Editing a minibinder against 7,8-dihydroneopterin aldolase

The starting design is a helical minibinder of 68 residues, set against a short helix and nearby loops of its target, 7,8-dihydroneopterin aldolase from a Poribacteria bacterium. All structures and outcomes here come from computation, not measurement.

Target: MDKITIKGIRFHGYHGIHSAERKIGQKYEVDLKISLDLSTAGKNDDLTKTIDYAKIVDMVLEIGTKRSFHLFEALAESIATQILTQTLAVKVQIAVKKLSPPIEIPINYAGVEITRTKNKIVRKNQA

Starting design: MSFDEYLDIVREAKGRKGLLRFILRHFLKKNGIEGAYEIMRASKLMSADELYDFLIALIERVKKERNQ

Modelled complex:
């Protein structure tokens, strides 16, 4: 399936299970692969049939800087949900990286990568 | 962050050398402490308990020098 790719979204975020992490914060990096059919937008030069990548970056920055999660899994989940509910995306792959993890041994980053697909809303009106 | 907030998170990080070095690095940069590179290098050689004591003493000293 066709994809929009956005890599290297960096921001200062306040996430982690330790209060030092949530009070001091650190740099995070987010990479996205957003799946949808791009053929109509491409054939017709039609902005309404695609996703504005600048608005995706704004969503990531808003969630990443204005919310505080204990788990970067929860940060990734929140971003995935926002993209899937607010855009034409049918699937999203997200990598979230903590660039200065507070562990004794220096490492380049600790991260999570998740994949989520759009689910249809099930209506309960049979009762 | 206030100096008292730094002291609180240092106390919560007792025994966790990675967290203590994370706090130390931020404190040195935020407060423009001279010799930050050398201090960070020395901190690798400290035990978690030594680093805890060092970091508490450093924050208290800087607090006194600037607010007392």
């Amino acid at each position: 399936m066709d994809k929009i790719t956005i890599k290297g979204i960096r921001f200062h975020g306040y996430h982690g299970i330790h209060s030092a992490e949530r009070k001091i914060g650190q740099k995070y990096e987010v990479d996205l692969k957003i799946s949808l059919d791009l053929s109509t937008a491409g054939k017709n030069d039609d902005l309404t049939k695609t996703i504005d990548y600048a608005k995706i970056v704004d969503m990531v920055l808003e969630i990443g800087t204005k919310r505080s999660f204990h788990l970067f899994e929860a940060l990734a989940e929140s971003i995935a949900t926002q993209i899937l509910t607010q855009t034409l995306a049918v699937k999203v792959q997200i990598a979230v990286k903590k660039l200065s993890p507070p562990i004794e041994i220096p490492i380049n980053y600790a991260g999570v990568e998740i994949t989520r697909t759009k689910n249809k809303i099930v209506r309960k009106n049979q009762a | 962050m206030s100096f008292d907030e730094y002291l609180d998170i240092v106390r919560e990080a007792k025994g966790r050398k990675g967290l203590l070095r994370f706090i130390l690095r931020h404190f040195l940069k935020k407060n423009g402490i001279e010799g930050a590179y050398e201090i960070m290098r020395a901190s690798k050689l400290m035990s978690a308990d030594e680093l805890y004591d060092f970091l508490i003493a450093l924050i208290e000293r800087v607090k006194k020098e600037r607010n007392q």

The binder's second helix lays Leu19, Phe22, Ile23 and His26 across a patch that includes target His18, Ala20, Ile24 and Pro102. Its first helix adds Ile9, while binder Glu12, Arg16 and Lys17 meet polar target residues nearby.

Binder Phe22 rests against target Glu21, Ile24, Gln26 and Pro102. Is proline in place of Phe22 tolerated without loss of affinity?

Prediction: No, much affinity is lost. Proline only grazes target Ile24, and it probably disturbs the helix too.

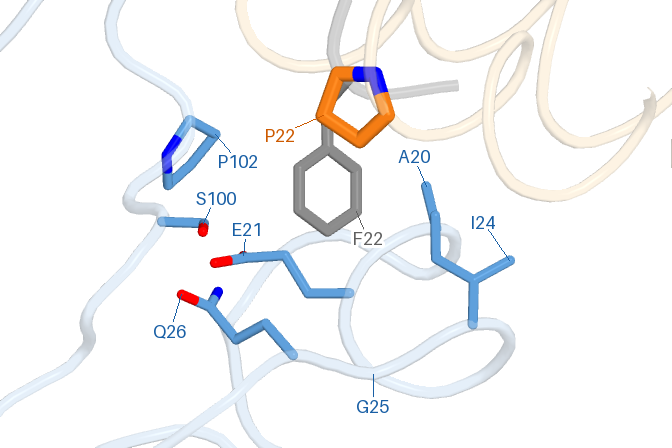
Proline (orange) in place of Phe22 (gray), with target residues including Ile24 and Pro102 in blue. In every panel, a dashed line is a polar contact in that particular model; the description keeps to bonds found in a majority of the models.

Binder Glu12 hydrogen-bonds to target Ser19, and Leu19 lies against target His18 and Pro102. What is the effect of histidine in place of Glu12, isoleucine in place of Leu19 and tyrosine in place of Phe22?

Prediction: Affinity decreases sharply. Histidine loses the hydrogen bond, while isoleucine and tyrosine stay in contact. This candidate alone cannot assign the blame.

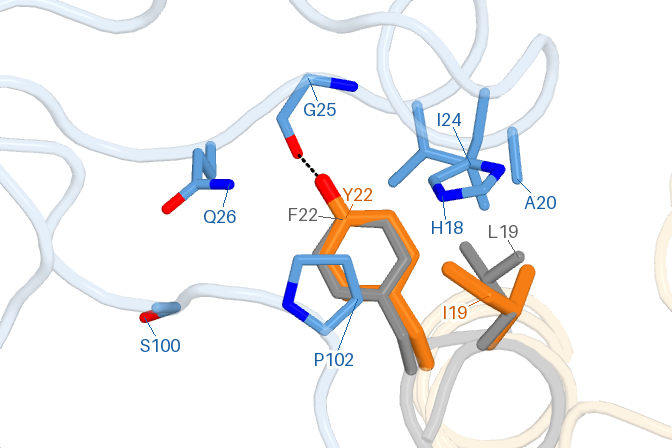
Binder Tyr22 and Ile19 with target His18, Ile24 and Pro102.

Binder Arg16, in a loop, leans on target His18 as Leu19 does. In which direction do tyrosine in place of Glu12, threonine in place of Arg16 and glutamine in place of Leu19 push binding?

Prediction: Steeply downward. The binder cannot be placed reliably, perhaps because three contacts around target His18 and Ser19 change at once.

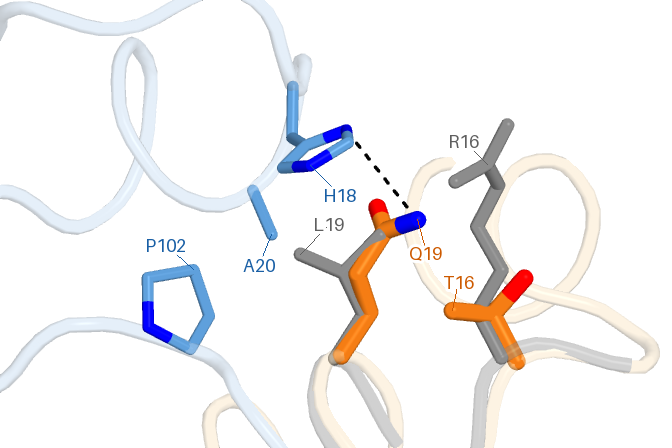
Binder Gln19 and Thr16 with target His18, Ala20 and Pro102.

Is leucine in place of Phe22, the binder's ring against target Ile24 and Pro102, tolerated?

Prediction: Yes, with affinity about unchanged. Leucine touches target Ala20, Ile24 and Pro102, suggesting that this greasy patch does not require an aromatic ring.

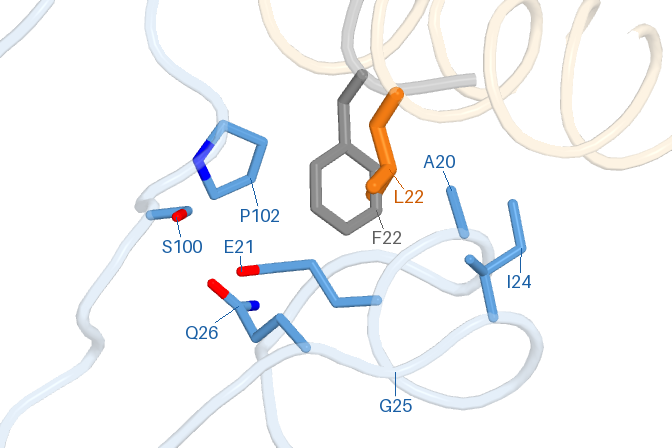
Leucine in place of Phe22, with target Ala20, Ile24 and Pro102.

At the same site, how does tyrosine in place of Phe22 affect affinity on its own?

Prediction: There is no discernible effect. Tyrosine loses target Gln26 but hydrogen-bonds to the backbone of target Gly25. The earlier loss with tyrosine therefore probably involves the accompanying edits at 12 and 19.

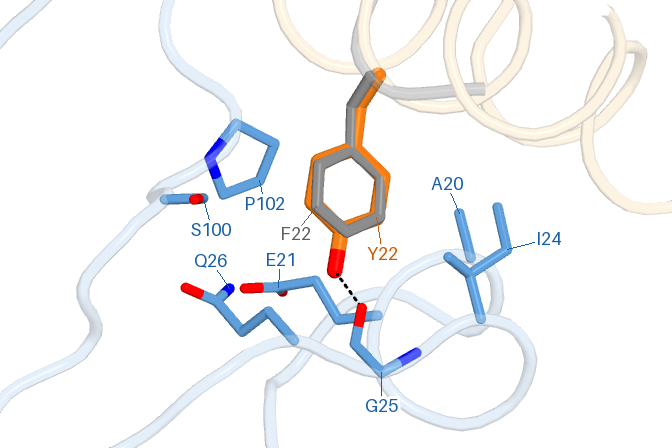
Tyrosine in place of Phe22, with target Ile24, Gly25 and Pro102.

Binder Leu19 covers target His18 and Pro102. Which way does serine in place of Leu19 push binding?

Prediction: Far downward. The small polar side chain hardly reaches either ring, so lost hydrophobic packing is the likely cause.

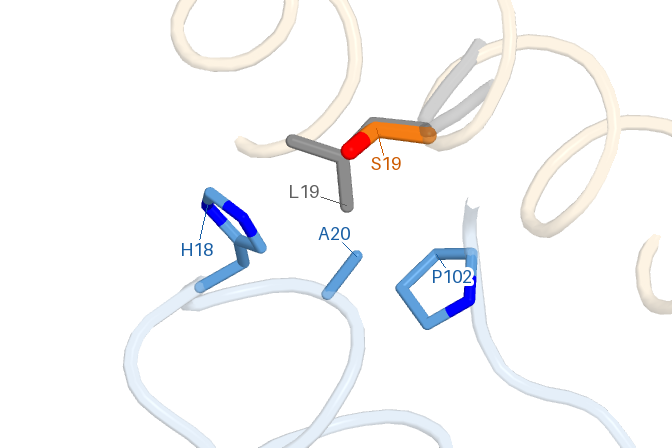
Serine in place of Leu19, with target His18 and Pro102.

Can the binder take valine in place of Phe22, facing target Ile24 and Pro102, without losing affinity?

Prediction: No, the loss is large. Valine keeps those two contacts and drops target Glu21 and Gln26. Leucine drops them too, so valine's shorter reach and beta branching, which suits helices poorly, are likelier reasons.

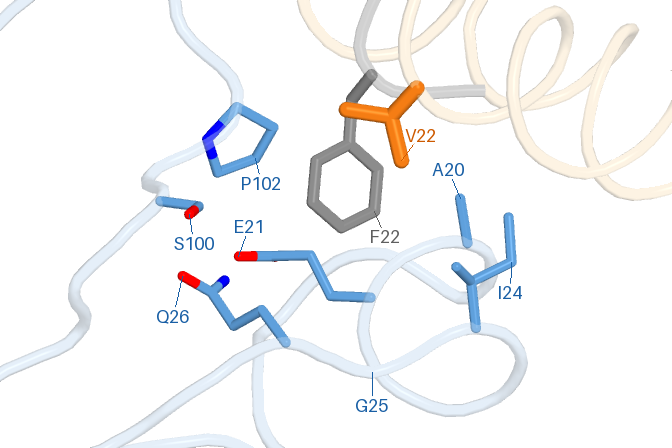
Valine in place of Phe22, with target Ile24 and Pro102.

Binder Lys17 forms a salt bridge with target Glu104, while Glu12 and Arg16 meet target Ser19 and His18. What is the effect of lysine in place of both Glu12 and Arg16, with leucine in place of Lys17?

Prediction: Affinity decreases. Both lysines merely brush their partners, and leucine touches Glu104 without pairing with its charge. Any of these weakened contacts could contribute.

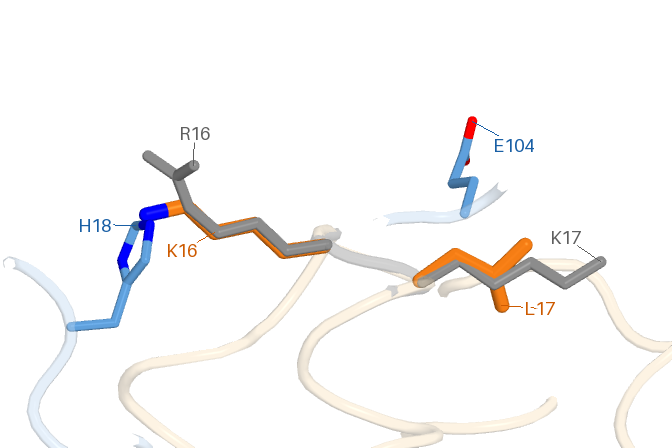
Binder Leu17 and Lys16 with target His18 and Glu104.

Binder Ile23, next to Phe22, sits on target Ala20 and Ile24. Where does binding go with isoleucine in place of Lys17, arginine in place of Phe22 and asparagine in place of Ile23?

Prediction: Sharply downward. No dependable binding arrangement emerges. Polar groups on a hydrophobic patch are a plausible cause, though the salt-bridging lysine is gone as well.

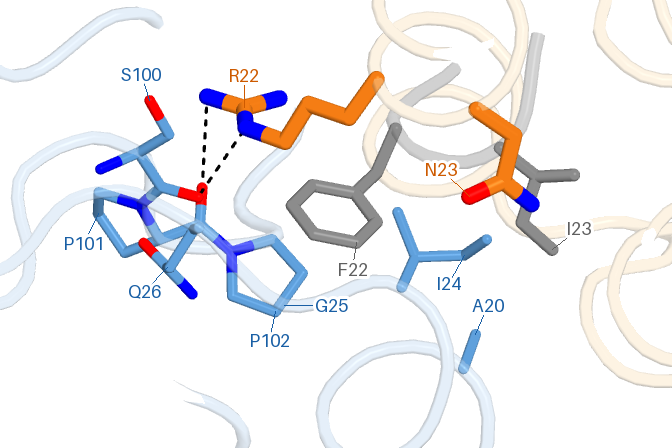
Binder Arg22 and Asn23 with target Ala20, Ile24 and Pro102.

Is alanine in place of Ile23, over target Ala20 and Ile24, tolerated?

Prediction: No, affinity falls greatly. Alanine scarcely reaches Ile24, and new contacts from binder Met1, Arg16 and Phe22 apparently cannot replace the missing bulk.

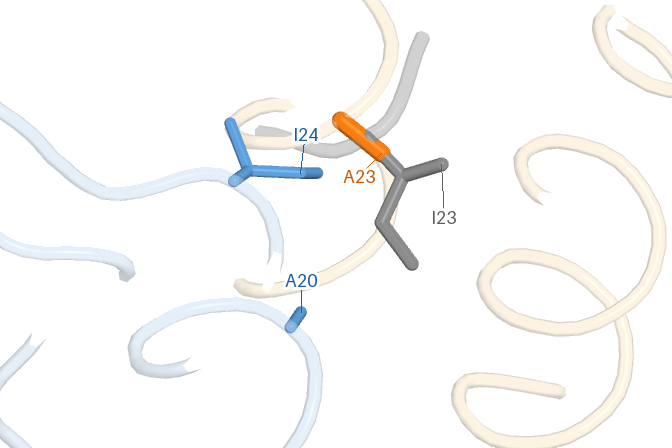
Alanine in place of Ile23, with target Ala20 and Ile24.

Binder Gly18, early in the second helix, skims target Pro102, Ile103 and Glu104. What does asparagine in place of Gly18 do to affinity?

Prediction: Affinity decreases steeply. The binder's placement becomes uncertain, possibly because a side chain has no room so near the target loop.

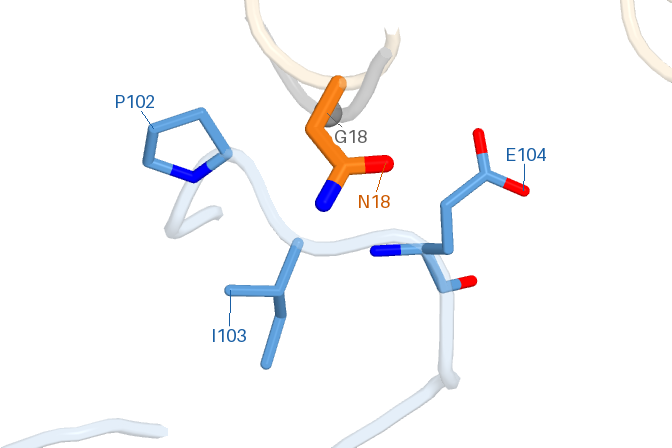
Asparagine in place of Gly18, with target Pro102, Ile103 and Glu104.

The next candidate edits the binder's contacts with target Ser19, Glu104, His18 and Pro102. In which direction do aspartate in place of Glu12, tyrosine in place of Lys17 and isoleucine in place of Leu19 push binding?

Prediction: Downward. All three keep their partners, but the salt bridge disappears. That loss or isoleucine's different shape may be responsible.

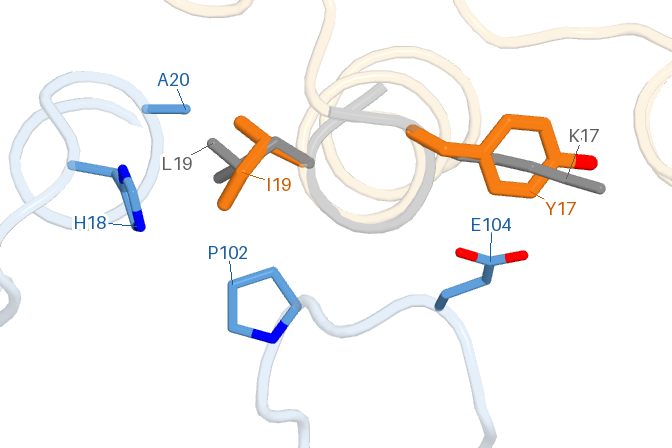
Binder Ile19 and Tyr17 with target His18, Pro102 and Glu104.

Binder Phe22 spans target Glu21, Ile24, Gln26 and Pro102. Is methionine in place of Phe22 tolerated?

Prediction: Yes, and affinity even improves, making this the best design so far. Methionine touches only Ile24 and Pro102, but binder Ile9 now reaches target Ser19, Glu12 hydrogen-bonds to that serine's backbone, and the backbones of binder Leu19 and target Pro102 share a hydrogen bond. A long, flexible, unbranched side chain may let the binder settle closer.

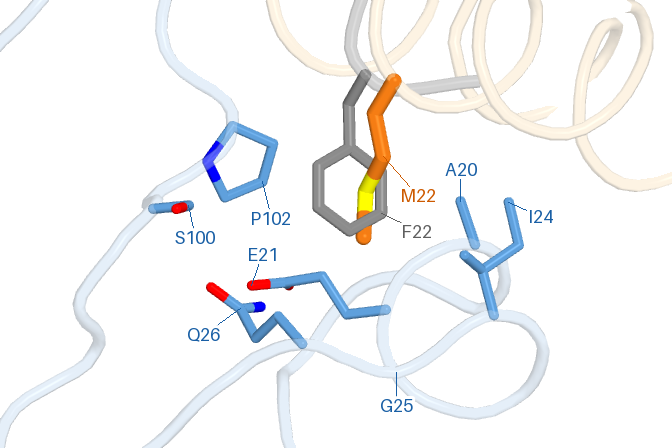
Methionine in place of Phe22, with target Ile24 and Pro102.

With Met22 carried forward, binder Arg16 both rests on target His18 and hydrogen-bonds to it. What is the effect of threonine in place of Arg16?

Prediction: Affinity decreases. Threonine makes no lasting contact and both new backbone hydrogen bonds vanish, although binder Lys17 gains a salt bridge to target Glu104. Arginine's reach probably steadies this edge.

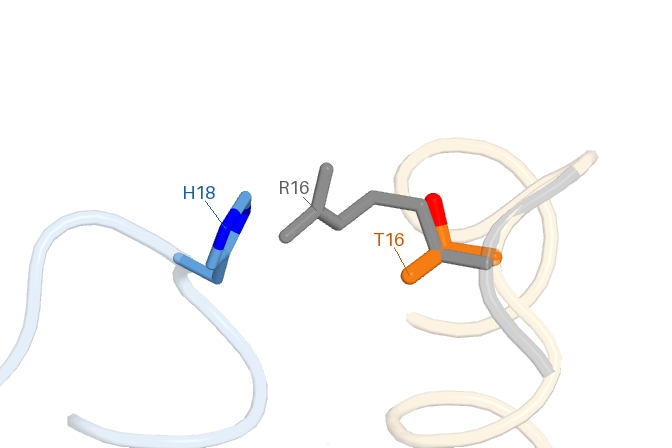
Threonine in place of Arg16, with target His18.

Binder Glu12 bonds to target Ser19, His26 touches target Ile24, and Glu60, in the fourth helix, has no steady target partner. Which way does binding move with aspartate in place of both Glu12 and His26, and lysine in place of Glu60?

Prediction: Upward, and all three edits join Met22 in the best design so far. Asp12 keeps a hydrogen bond to Ser19, Asp26 touches Ile24, and Lys60 stays unengaged. Met22 gains target Ala20, while Leu19 loses its backbone bond. These contacts do not explain the gain, and no single edit can claim it.

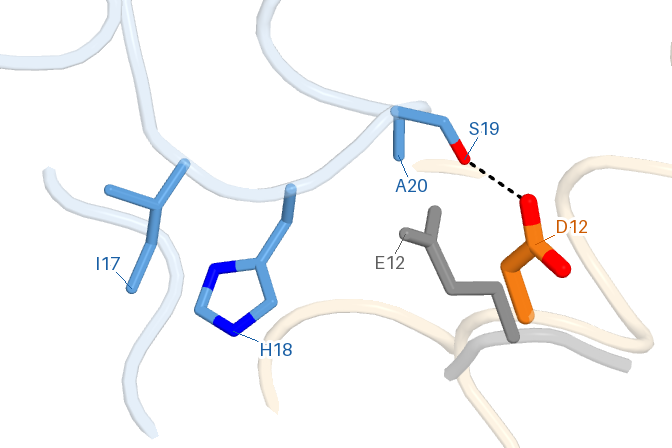
Aspartate in place of Glu12, with target His18, Ser19 and Ala20.

Binder Arg25, in the second helix, makes no persistent contact with the target. Is lysine in place of Arg25 tolerated?

Prediction: Yes, with affinity about the same. Lysine keeps the charge and likewise stays off the target, which probably explains the result. The edit is not carried forward.

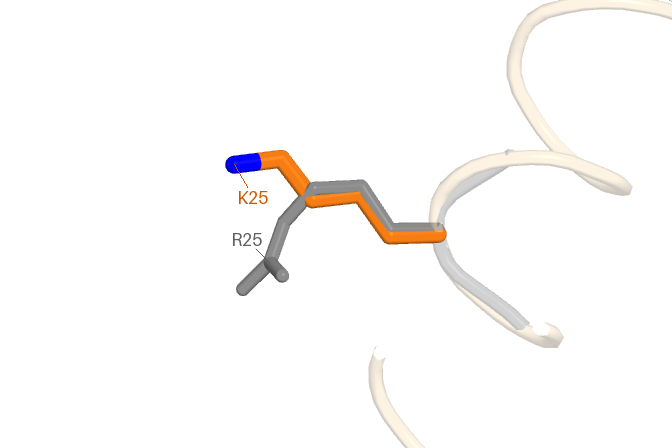
Lysine in place of Arg25, with no target residue near enough to draw.

Binder Met1 touches target Lys23, Ile9 meets target Ser19, Ala20, Lys23 and Ile24, and Leu19 covers target His18 and Pro102. How does affinity respond to tyrosine in place of both Met1 and Leu19, with lysine in place of Ile9?

Prediction: Affinity decreases greatly. No trustworthy complex is found. A charge at 9 or crowding at 19 could be at fault, but neither is tested alone.

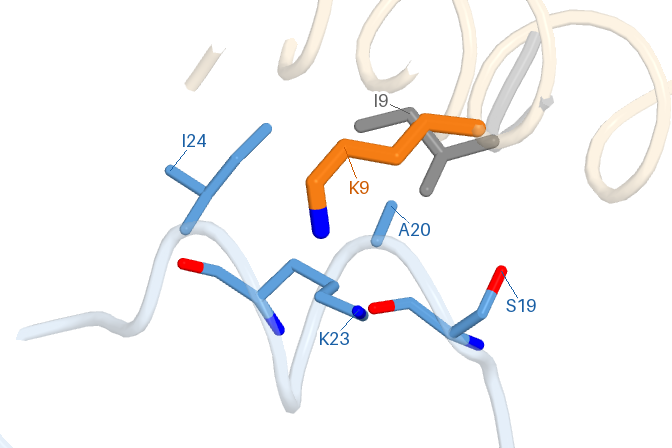
Lysine in place of Ile9, overlaid on the earlier design's pose, with target Ser19, Ala20, Lys23 and Ile24.

The best design overall carries Asp12, Met22, Asp26 and Lys60. It is predicted to bind far better than the start, with a confidently modelled interface.

Final design: MSFDEYLDIVRDAKGRKGLLRMILRDFLKKNGIEGAYEIMRASKLMSADELYDFLIALIKRVKKERNQ

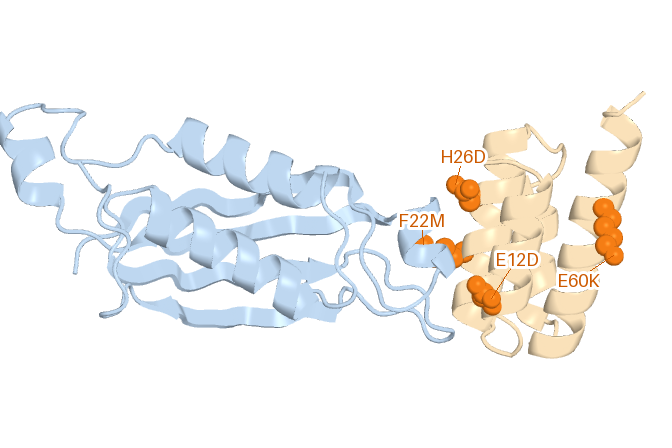
The final complex, with the target pale blue, the binder pale orange and the changed side chains as orange spheres.

The predictions favor a hydrophobic binder face over target His18, Ala20, Ile24 and Pro102, built from Ile9, Leu19, Met22 and Ile23. At 22, methionine does best, leucine and tyrosine match phenylalanine, and valine and proline are costly. Positions 19 and 23 appear to need substantial nonpolar side chains, and Gly18 seems best left small.

Around that face, the predictions favor binder Arg16 against target His18 and an acidic residue at 12 that hydrogen-bonds to target Ser19. Support for that acid, for Lys17 near target Glu104, and for Asp26 and Lys60 comes only from combined edits. The changes to avoid are those that hollow out the hydrophobic face, put charge into its center or strain the helix carrying it.